# Side-chain changes in a minibinder against YtrA

The site on YtrA, a bacterial helix-turn-helix transcriptional repressor, posed a mixed chemical problem: covering a largely helical surface of aromatic, aliphatic and glycine residues while accommodating the polar and charged groups around it. Effects on binding, like the structures described here, were computed rather than measured.

Target sequence: MTTLRIDPDSSRPPFEQLRRQLTDQILSRRLPAGTKLPAVRRLAADLALAPNTVARAYRELEAEGLLITRGRNGTTVAPVAAPTEENRHRAEELTAGYVAGMRELGFGDDAILMTLRQAL

Starting 69-residue binder: SPVITEEDAEEFANIARILLFYVRTGGDPKSLVEVLEEYLEMVETERAKRLLRFLIRFMRKVVEREEAQ

Structure prediction before any mutation:
């Protein structure tokens, strides 16, 4: 795990500092895909944070698709790659399929966008 | 235009999350079909079932194309 530092004198809440630092390390590849993160209680102890603070950061990163939790098997960094041509093509196919399916059901653009916004 | 109920919206959002995960992870299309089939057995609304059946058929064609390569 690359270094994490929480500044207790910052005006930003500790959970936001943690979330931002983990996000930056994941997107910059300093924390590679598949890296196993410490358990919530261990990281909280290491950073002198309440466990709820670390748990919230993990949940928000999971919601953003940056972390994957597999029950008792722990939390790992999700495979977040820059789009390759193949990944871009697959994204286009999956998007087309979703839009086509929603239109088959009679939904218009606003409903389709609303479901996607809710999923994000 | 049709109004999405709250139950429809939640199940549709879950379907979208399933798709987005496979886009982000570069996952195997055959694995995506299996996950969609599992979720089809769990959803309650008819609209979500219809969307899932459509997506499963769509993705099976994608799998067939890739296996022919």
């Amino acid at each position: 795990m690359t270094t994490l530092r929480i500044d207790p004198d910052s005006s930003r809440p500790p959970f936001e500092q943690l979330r931002r630092q983990l996000t930056d390390q994941i997107l910059s590849r300093r924390l590679p895909a598949g890296t196993k993160l410490p358990a919530v209680r261990r990281l909280a102890a290491d950073l002198a944070l309440a466990p709820n603070t670390v748990a919230r950061a993990y949940r928000e990163l999971e919601a953003e698709g940056l972390l994957i939790t597999r029950g008792r098997n722990g939390t790992t960094v999700a495979p977040v790659a820059a789009p390759t041509e193949e990944n871009r093509h697959r994204a286009e196919e999956l998007t087309a399929g979703y839009v086509a399916g929603m239109r088959e059901l009679g939904f218009g653009d606003d409903a389709i966008l609303m479901t996607l916004r809710q999923a994000l | 235009s049709p109004v999405i109920t709250e139950e429809d919206a939640e199940e549709f959002a879950n379907i979208a999350r399933i798709l987005l995960f496979y886009v982000r992870t570069g996952g195997d299309p055959k694995s995506l079909v299996e996950v969609l089939e599992e979720y089809l057995e769990m959803v309650e609304t008819e609209r979500a079932k219809r969307l899932l059946r459509f997506l499963i058929r769509f993705m099976r064609k994608v799998v067939e194309r890739e296996e022919a390569q």

Each variant carried swaps in the binder and was compared with the template, the best design up to that point.

## F12Y+F58L+E66I

F12Y+F58L+E66I weakened predicted binding. Binder Phe12 had packed against target Met102, Phe107 and Thr115, Phe58 had covered target Glu93 and Gly97, and Glu66 had formed a salt bridge with target Arg90. Isoleucine cannot keep that bridge, but without a reliable pose the loss could not be assigned to one swap.

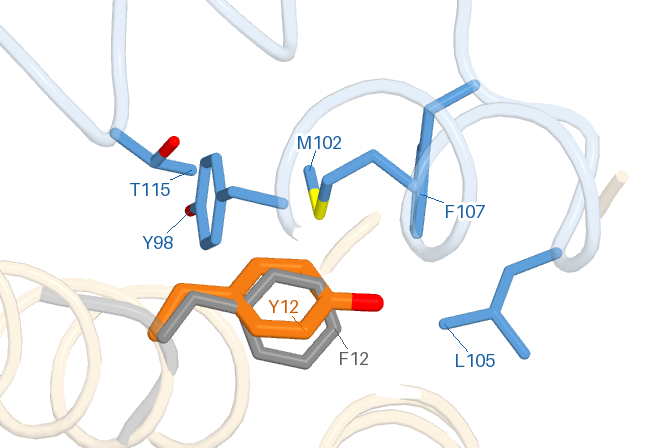
F12Y overlaid on the template pose near target Met102, Phe107 and Thr115, with the old side chain gray, the new one orange and target residues blue. Each close-up shows one of several predicted models, with close polar atoms joined by dashes; some don't hold up in repeat predictions, and the text doesn't count them.

## A9F+M59Q

The calculation disfavored A9F+M59Q. Binder Ala9 had only grazed target Gln118, while Met59 had rested on target Leu94. Glutamine may suit that leucine poorly, although the pose was uncertain and the added phenylalanine could also have contributed.

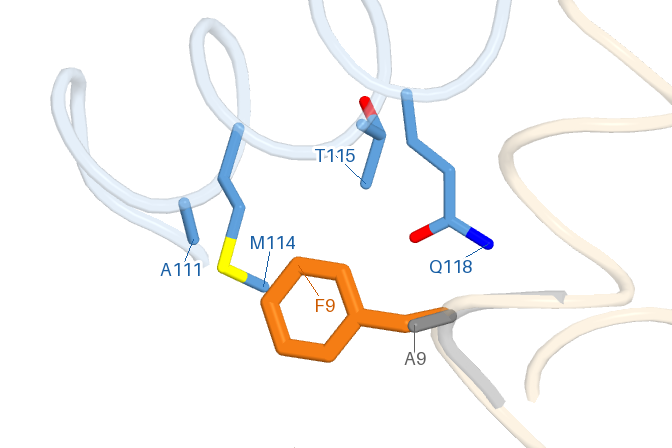
A9F overlaid on the template pose near target Met114, Thr115 and Gln118.

## A13Y+F58Y

With A13Y+F58Y, predicted affinity decreased. The swaps put a large ring where binder Ala13 had met target Gln118 and Ala119, and a hydroxyl on the ring covering target Glu93 and Gly97. Crowding at either was plausible, but no dependable pose showed it.

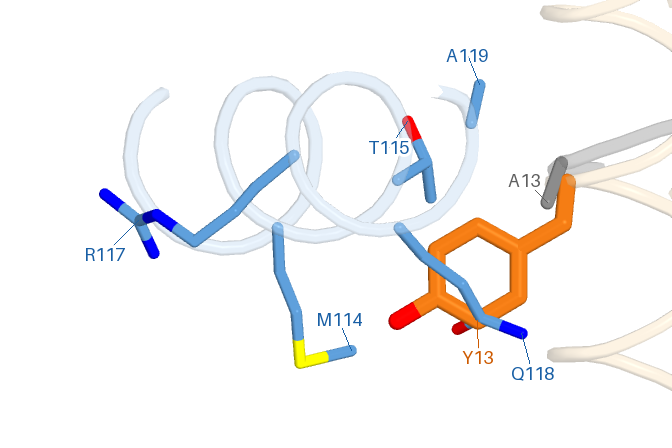
A13Y overlaid on the template pose near target Gln118 and Ala119.

## A13S

A13S was predicted to be roughly neutral, and the template was retained. Serine adds only a hydroxyl, which was apparently tolerated beside target Gln118 and Ala119, though its contacts could not be established.

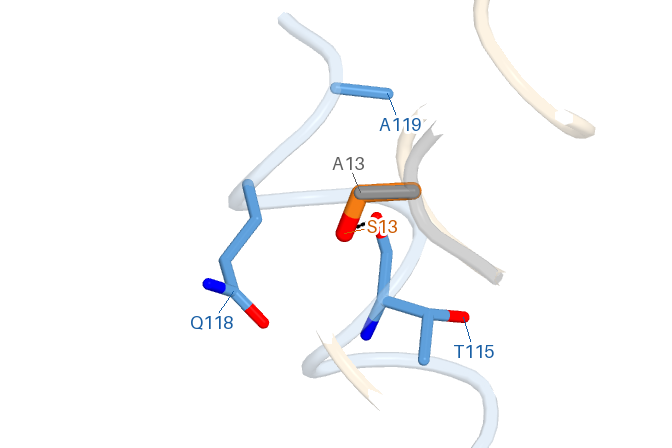
A13S beside target Thr115, Gln118 and Ala119.

## F12Y+L19R+P29V

F12Y+L19R+P29V was inferior by the score. Besides altering binder Phe12, it replaced Leu19, which had packed on target Tyr98, and Pro29, which had touched target Arg90. Burying a hydroxyl or a charge could have been costly, but the model was too uncertain to tell.

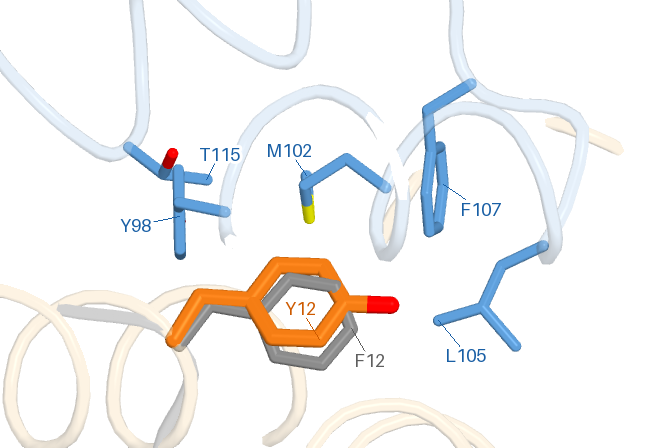
F12Y overlaid on the template pose near target Tyr98, Met102 and Phe107.

## L51F

On its own, L51F was predicted to be deleterious. Binder Leu51 had fitted against target Tyr98 and Gly101. No trustworthy pose emerged, but since both side chains are hydrophobic, the size or shape of the ring was the likely problem.

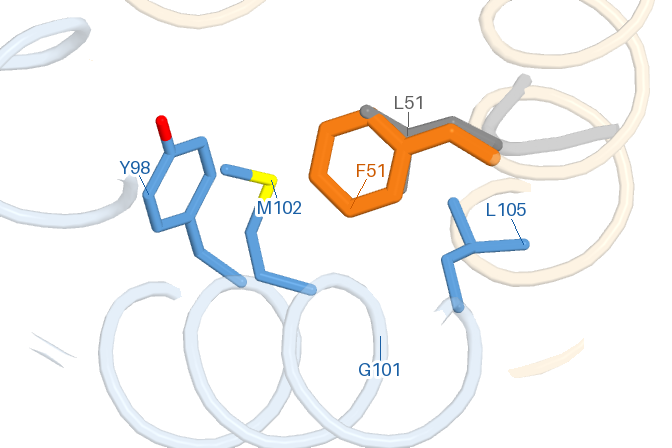
L51F near target Tyr98, Gly101, Met102 and Leu105.

## F58N

F58N lowered predicted affinity. Binder Phe58 had lain over target Glu93 and Gly97, where the absence of a glycine side chain leaves room for a flat ring. The smaller, polar asparagine probably covered this patch less well, though its placement was unresolved.

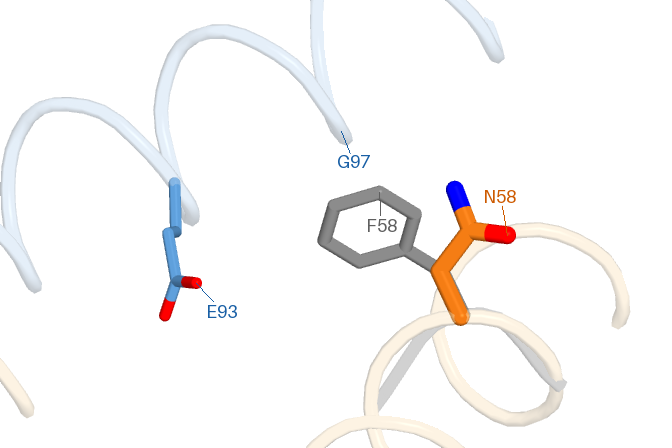
F58N overlaid on the template pose near target Glu93 and Gly97.

## L20M+R50I

For L20M+R50I, predicted binding was weaker. Binder Leu20 had made marginal contact with target Ala119 and Leu120, and Arg50 had packed on target Leu105. Both replacements suit nonpolar partners in principle, so these contacts did not explain the result, and no reliable pose was obtained.

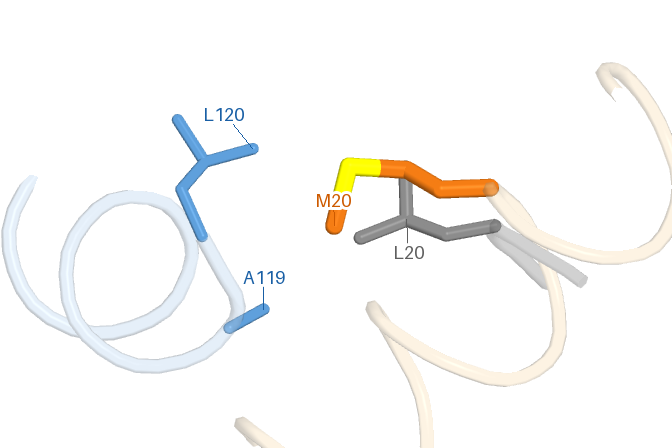
L20M near target Ala119 and Leu120.

## F12W+P29L

F12W+P29L was disfavored by the calculation. Tryptophan may have been too large for the space binder Phe12 occupied among target Met102, Phe107 and Thr115. Alternatively, losing Pro29 may have disturbed the binder helix beside target Arg90; the uncertain pose left both possibilities open.

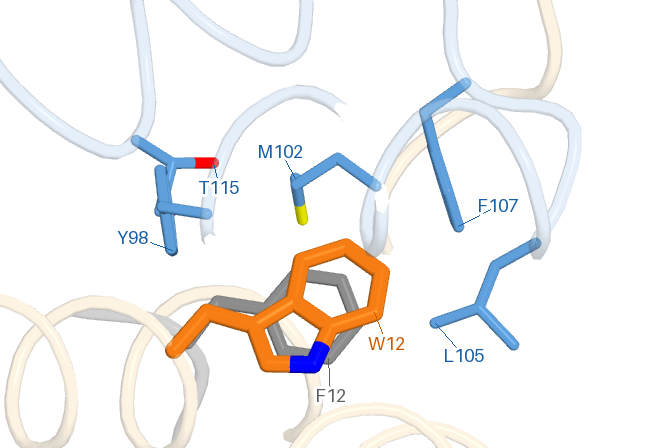
F12W among target Tyr98, Met102, Phe107 and Thr115.

## A13R+A16Q

A13R+A16Q decreased predicted affinity. Binder Ala13 had faced target Gln118 and Ala119, and Ala16 had packed on target Tyr98. Long polar side chains may have prevented this close approach, although the variant could not be placed with confidence.

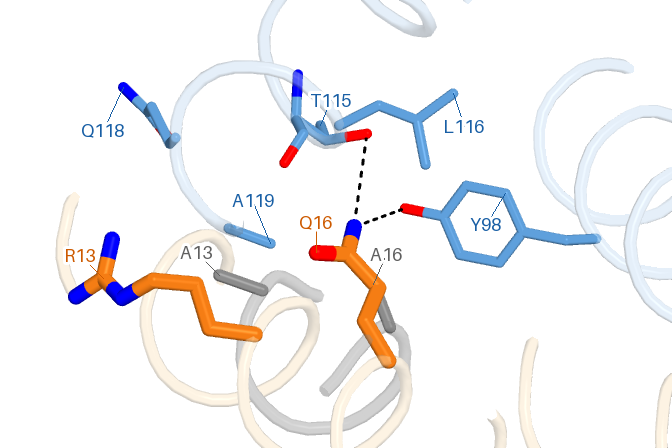
A13R+A16Q near target Tyr98, Gln118 and Ala119.

## F54A

The single swap F54A was predicted to be deleterious. The ring of binder Phe54 had spanned target Ala100, Gly101 and Glu104. A methyl group presumably left much of that shallow surface uncovered, though no reliable model confirmed this.

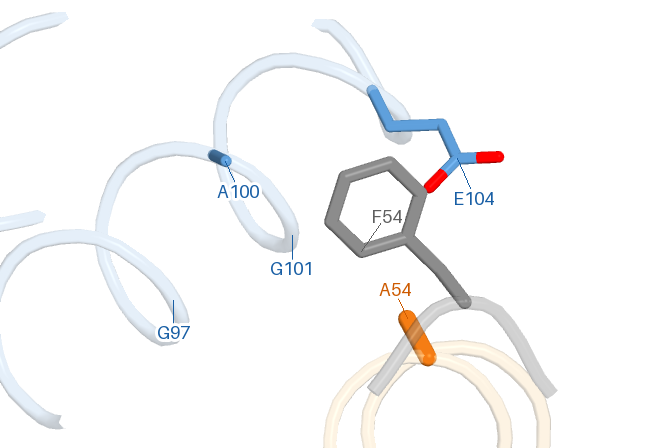
F54A near target Ala100, Gly101 and Glu104.

## A9E+L55P

A9E+L55P strengthened predicted binding and became the template. Binder Glu9 packed on target Met114, whereas alanine had just brushed target Gln118. Binder Leu55 had packed on target Gly97, but proline only grazed target Leu94.

The pose also shifted. Binder Phe12 gained a backbone hydrogen bond to target Tyr98, Ile15 packed on the same tyrosine, and Tyr22 replaced Val23 against target Leu94. Target Ala119 lost its packing with binder Ala13 and its backbone hydrogen bond with binder Arg17. Proline tends to distort helices and may have prompted the shift, but neither swap was tested alone.

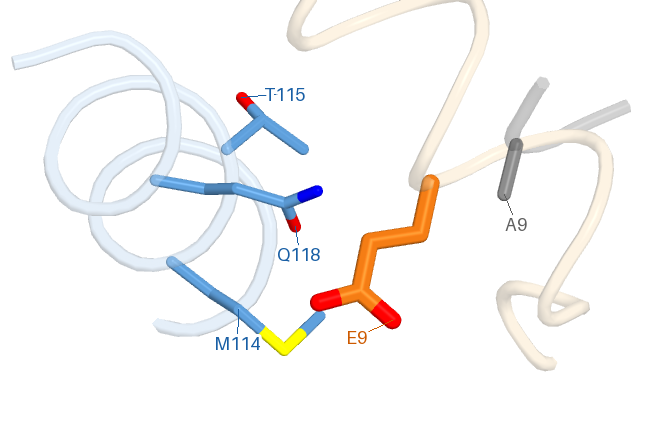
A9E near target Met114, Thr115 and Gln118.

## E9L

With E9L, predicted affinity increased greatly, and the variant became the template. Binder Glu9 had packed only on target Met114, whereas leucine also engaged target Thr115 and Gln118. This isolated swap suggested that a branched hydrocarbon suited the patch much better than a carboxylate, which is costly to shield from water.

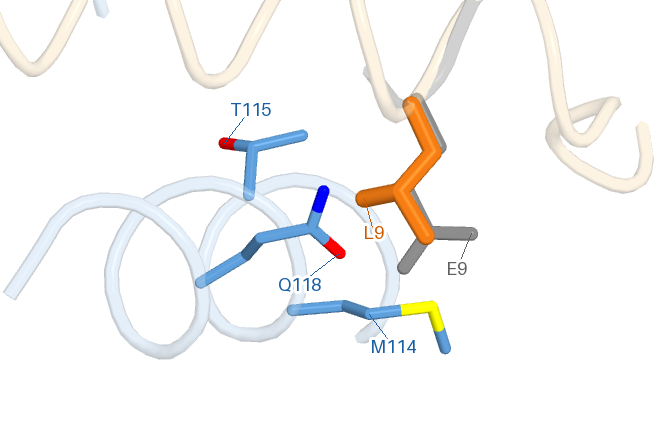
E9L near target Met114, Thr115 and Gln118, with the old binder overlaid on the new pose.

## P2L+M59Q

P2L+M59Q made predicted binding far weaker and gave no dependable pose. Binder Pro2 had rested on target Gly106 and Phe107, and Met59 on target Leu94. Both variants containing M59Q fared worse, consistent with a need for nonpolar contact there, but neither isolated it.

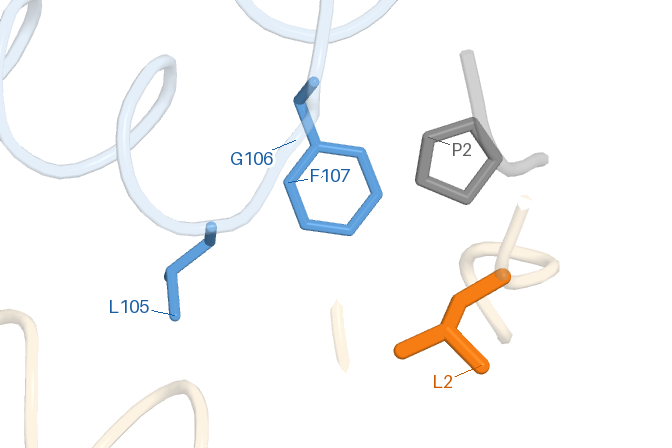
P2L overlaid on the template pose near target Leu105, Gly106 and Phe107.

## P2L+A13S+R47K

P2L+A13S+R47K was predicted to be beneficial and was carried forward. Binder Leu2 kept the packing on target Gly106 and Phe107 and added a backbone-to-backbone hydrogen bond with Gly106; unlike proline, leucine has an amide hydrogen to donate. Binder Ser13 retained contact with target Gln118, hydrogen-bonded to it and also packed on target Thr115. Binder Lys47, like the arginine, lay against target Leu105 and Phe107.

The new hydrogen bonds may explain the gain, but no single swap could be credited, and A13S alone had been neutral on the earlier template. The tolerance of P2L here cast further suspicion on M59Q.

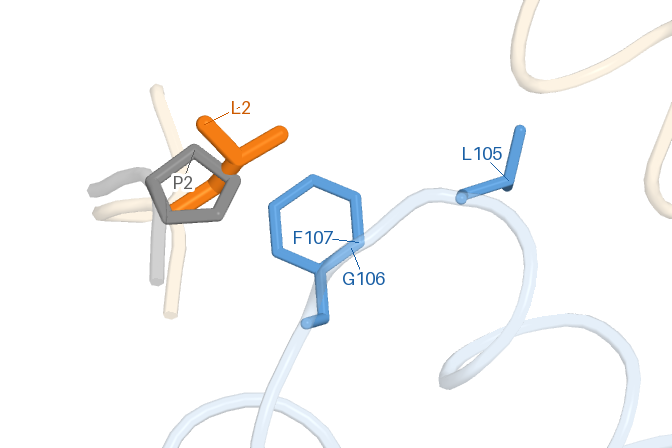
P2L near target Leu105, Gly106 and Phe107, with the old binder overlaid on the new pose.

## F12E+R24Y+F58L

F12E+R24Y+F58L was far inferior by the score. In the template, binder Phe12 packed on target Met102, Phe107 and Thr115, Arg24 on target Leu27, and Phe58 on target Arg90, Glu93 and Leu94. A carboxylate in the largely nonpolar site of Phe12 was a plausible cause, but the other swaps and the unresolved pose prevented firm attribution.

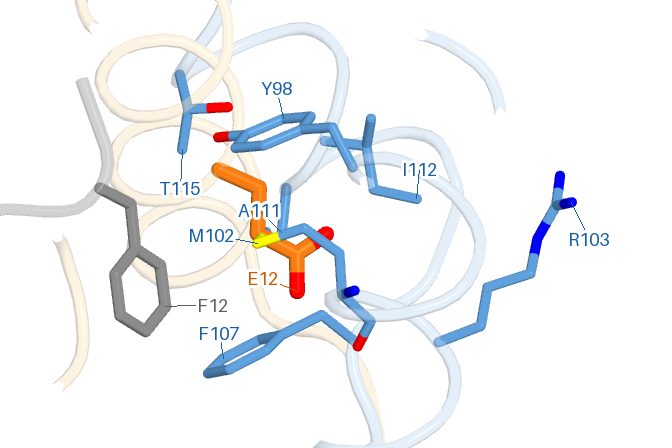
F12E overlaid on the template pose near target Tyr98, Met102, Phe107 and Thr115.

## The resulting design

The best design carried P2L+A9L+A13S+R47K+L55P. Its predicted binding was far stronger than that of the starting binder, and its interface was modelled with confidence.

Final sequence: SLVITEEDLEEFSNIARILLFYVRTGGDPKSLVEVLEEYLEMVETEKAKRLLRFPIRFMRKVVEREEAQ

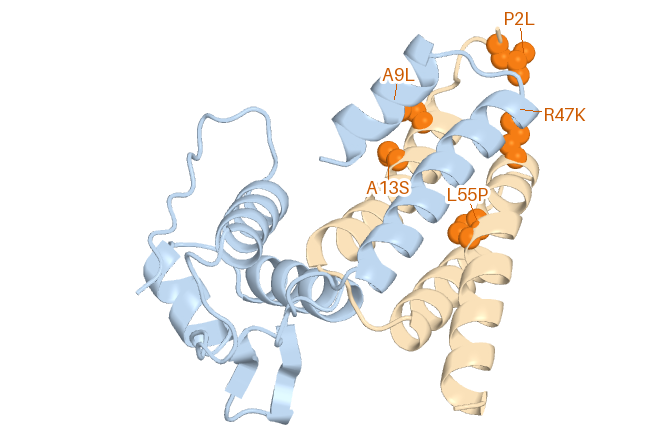
The final complex, with the target pale blue, the binder pale orange and side chains differing from the start as orange spheres.

## What the predictions favored at this site

The predictions favored a hydrophobic core, with binder Phe12 against target Met102, Phe107 and Thr115, and binder Ile15, Ala16, Leu19 and Leu51 around target Tyr98. The clearest gain came from leucine at binder position 9, against target Met114, Thr115 and Gln118. Single swaps on the starting template also supported leucine at binder position 51 and phenylalanine at 54 and 58, along the target helix bearing Leu94 and Gly97.

Polar contacts bordered this core in the final model: the backbone of binder Leu2 with target Gly106, the small Ser13 with target Gln118, and Glu66 with target Arg90. Binder Pro55 accompanied the shifted pose, but its own value remained unknown.

The calculations argued against glutamate in place of leucine at binder position 9, a ring at 51, alanine at 54 and asparagine at 58. On evidence from combined swaps only, they also disfavored replacing binder Phe12, placing bulky residues at 13 and introducing glutamine at 59.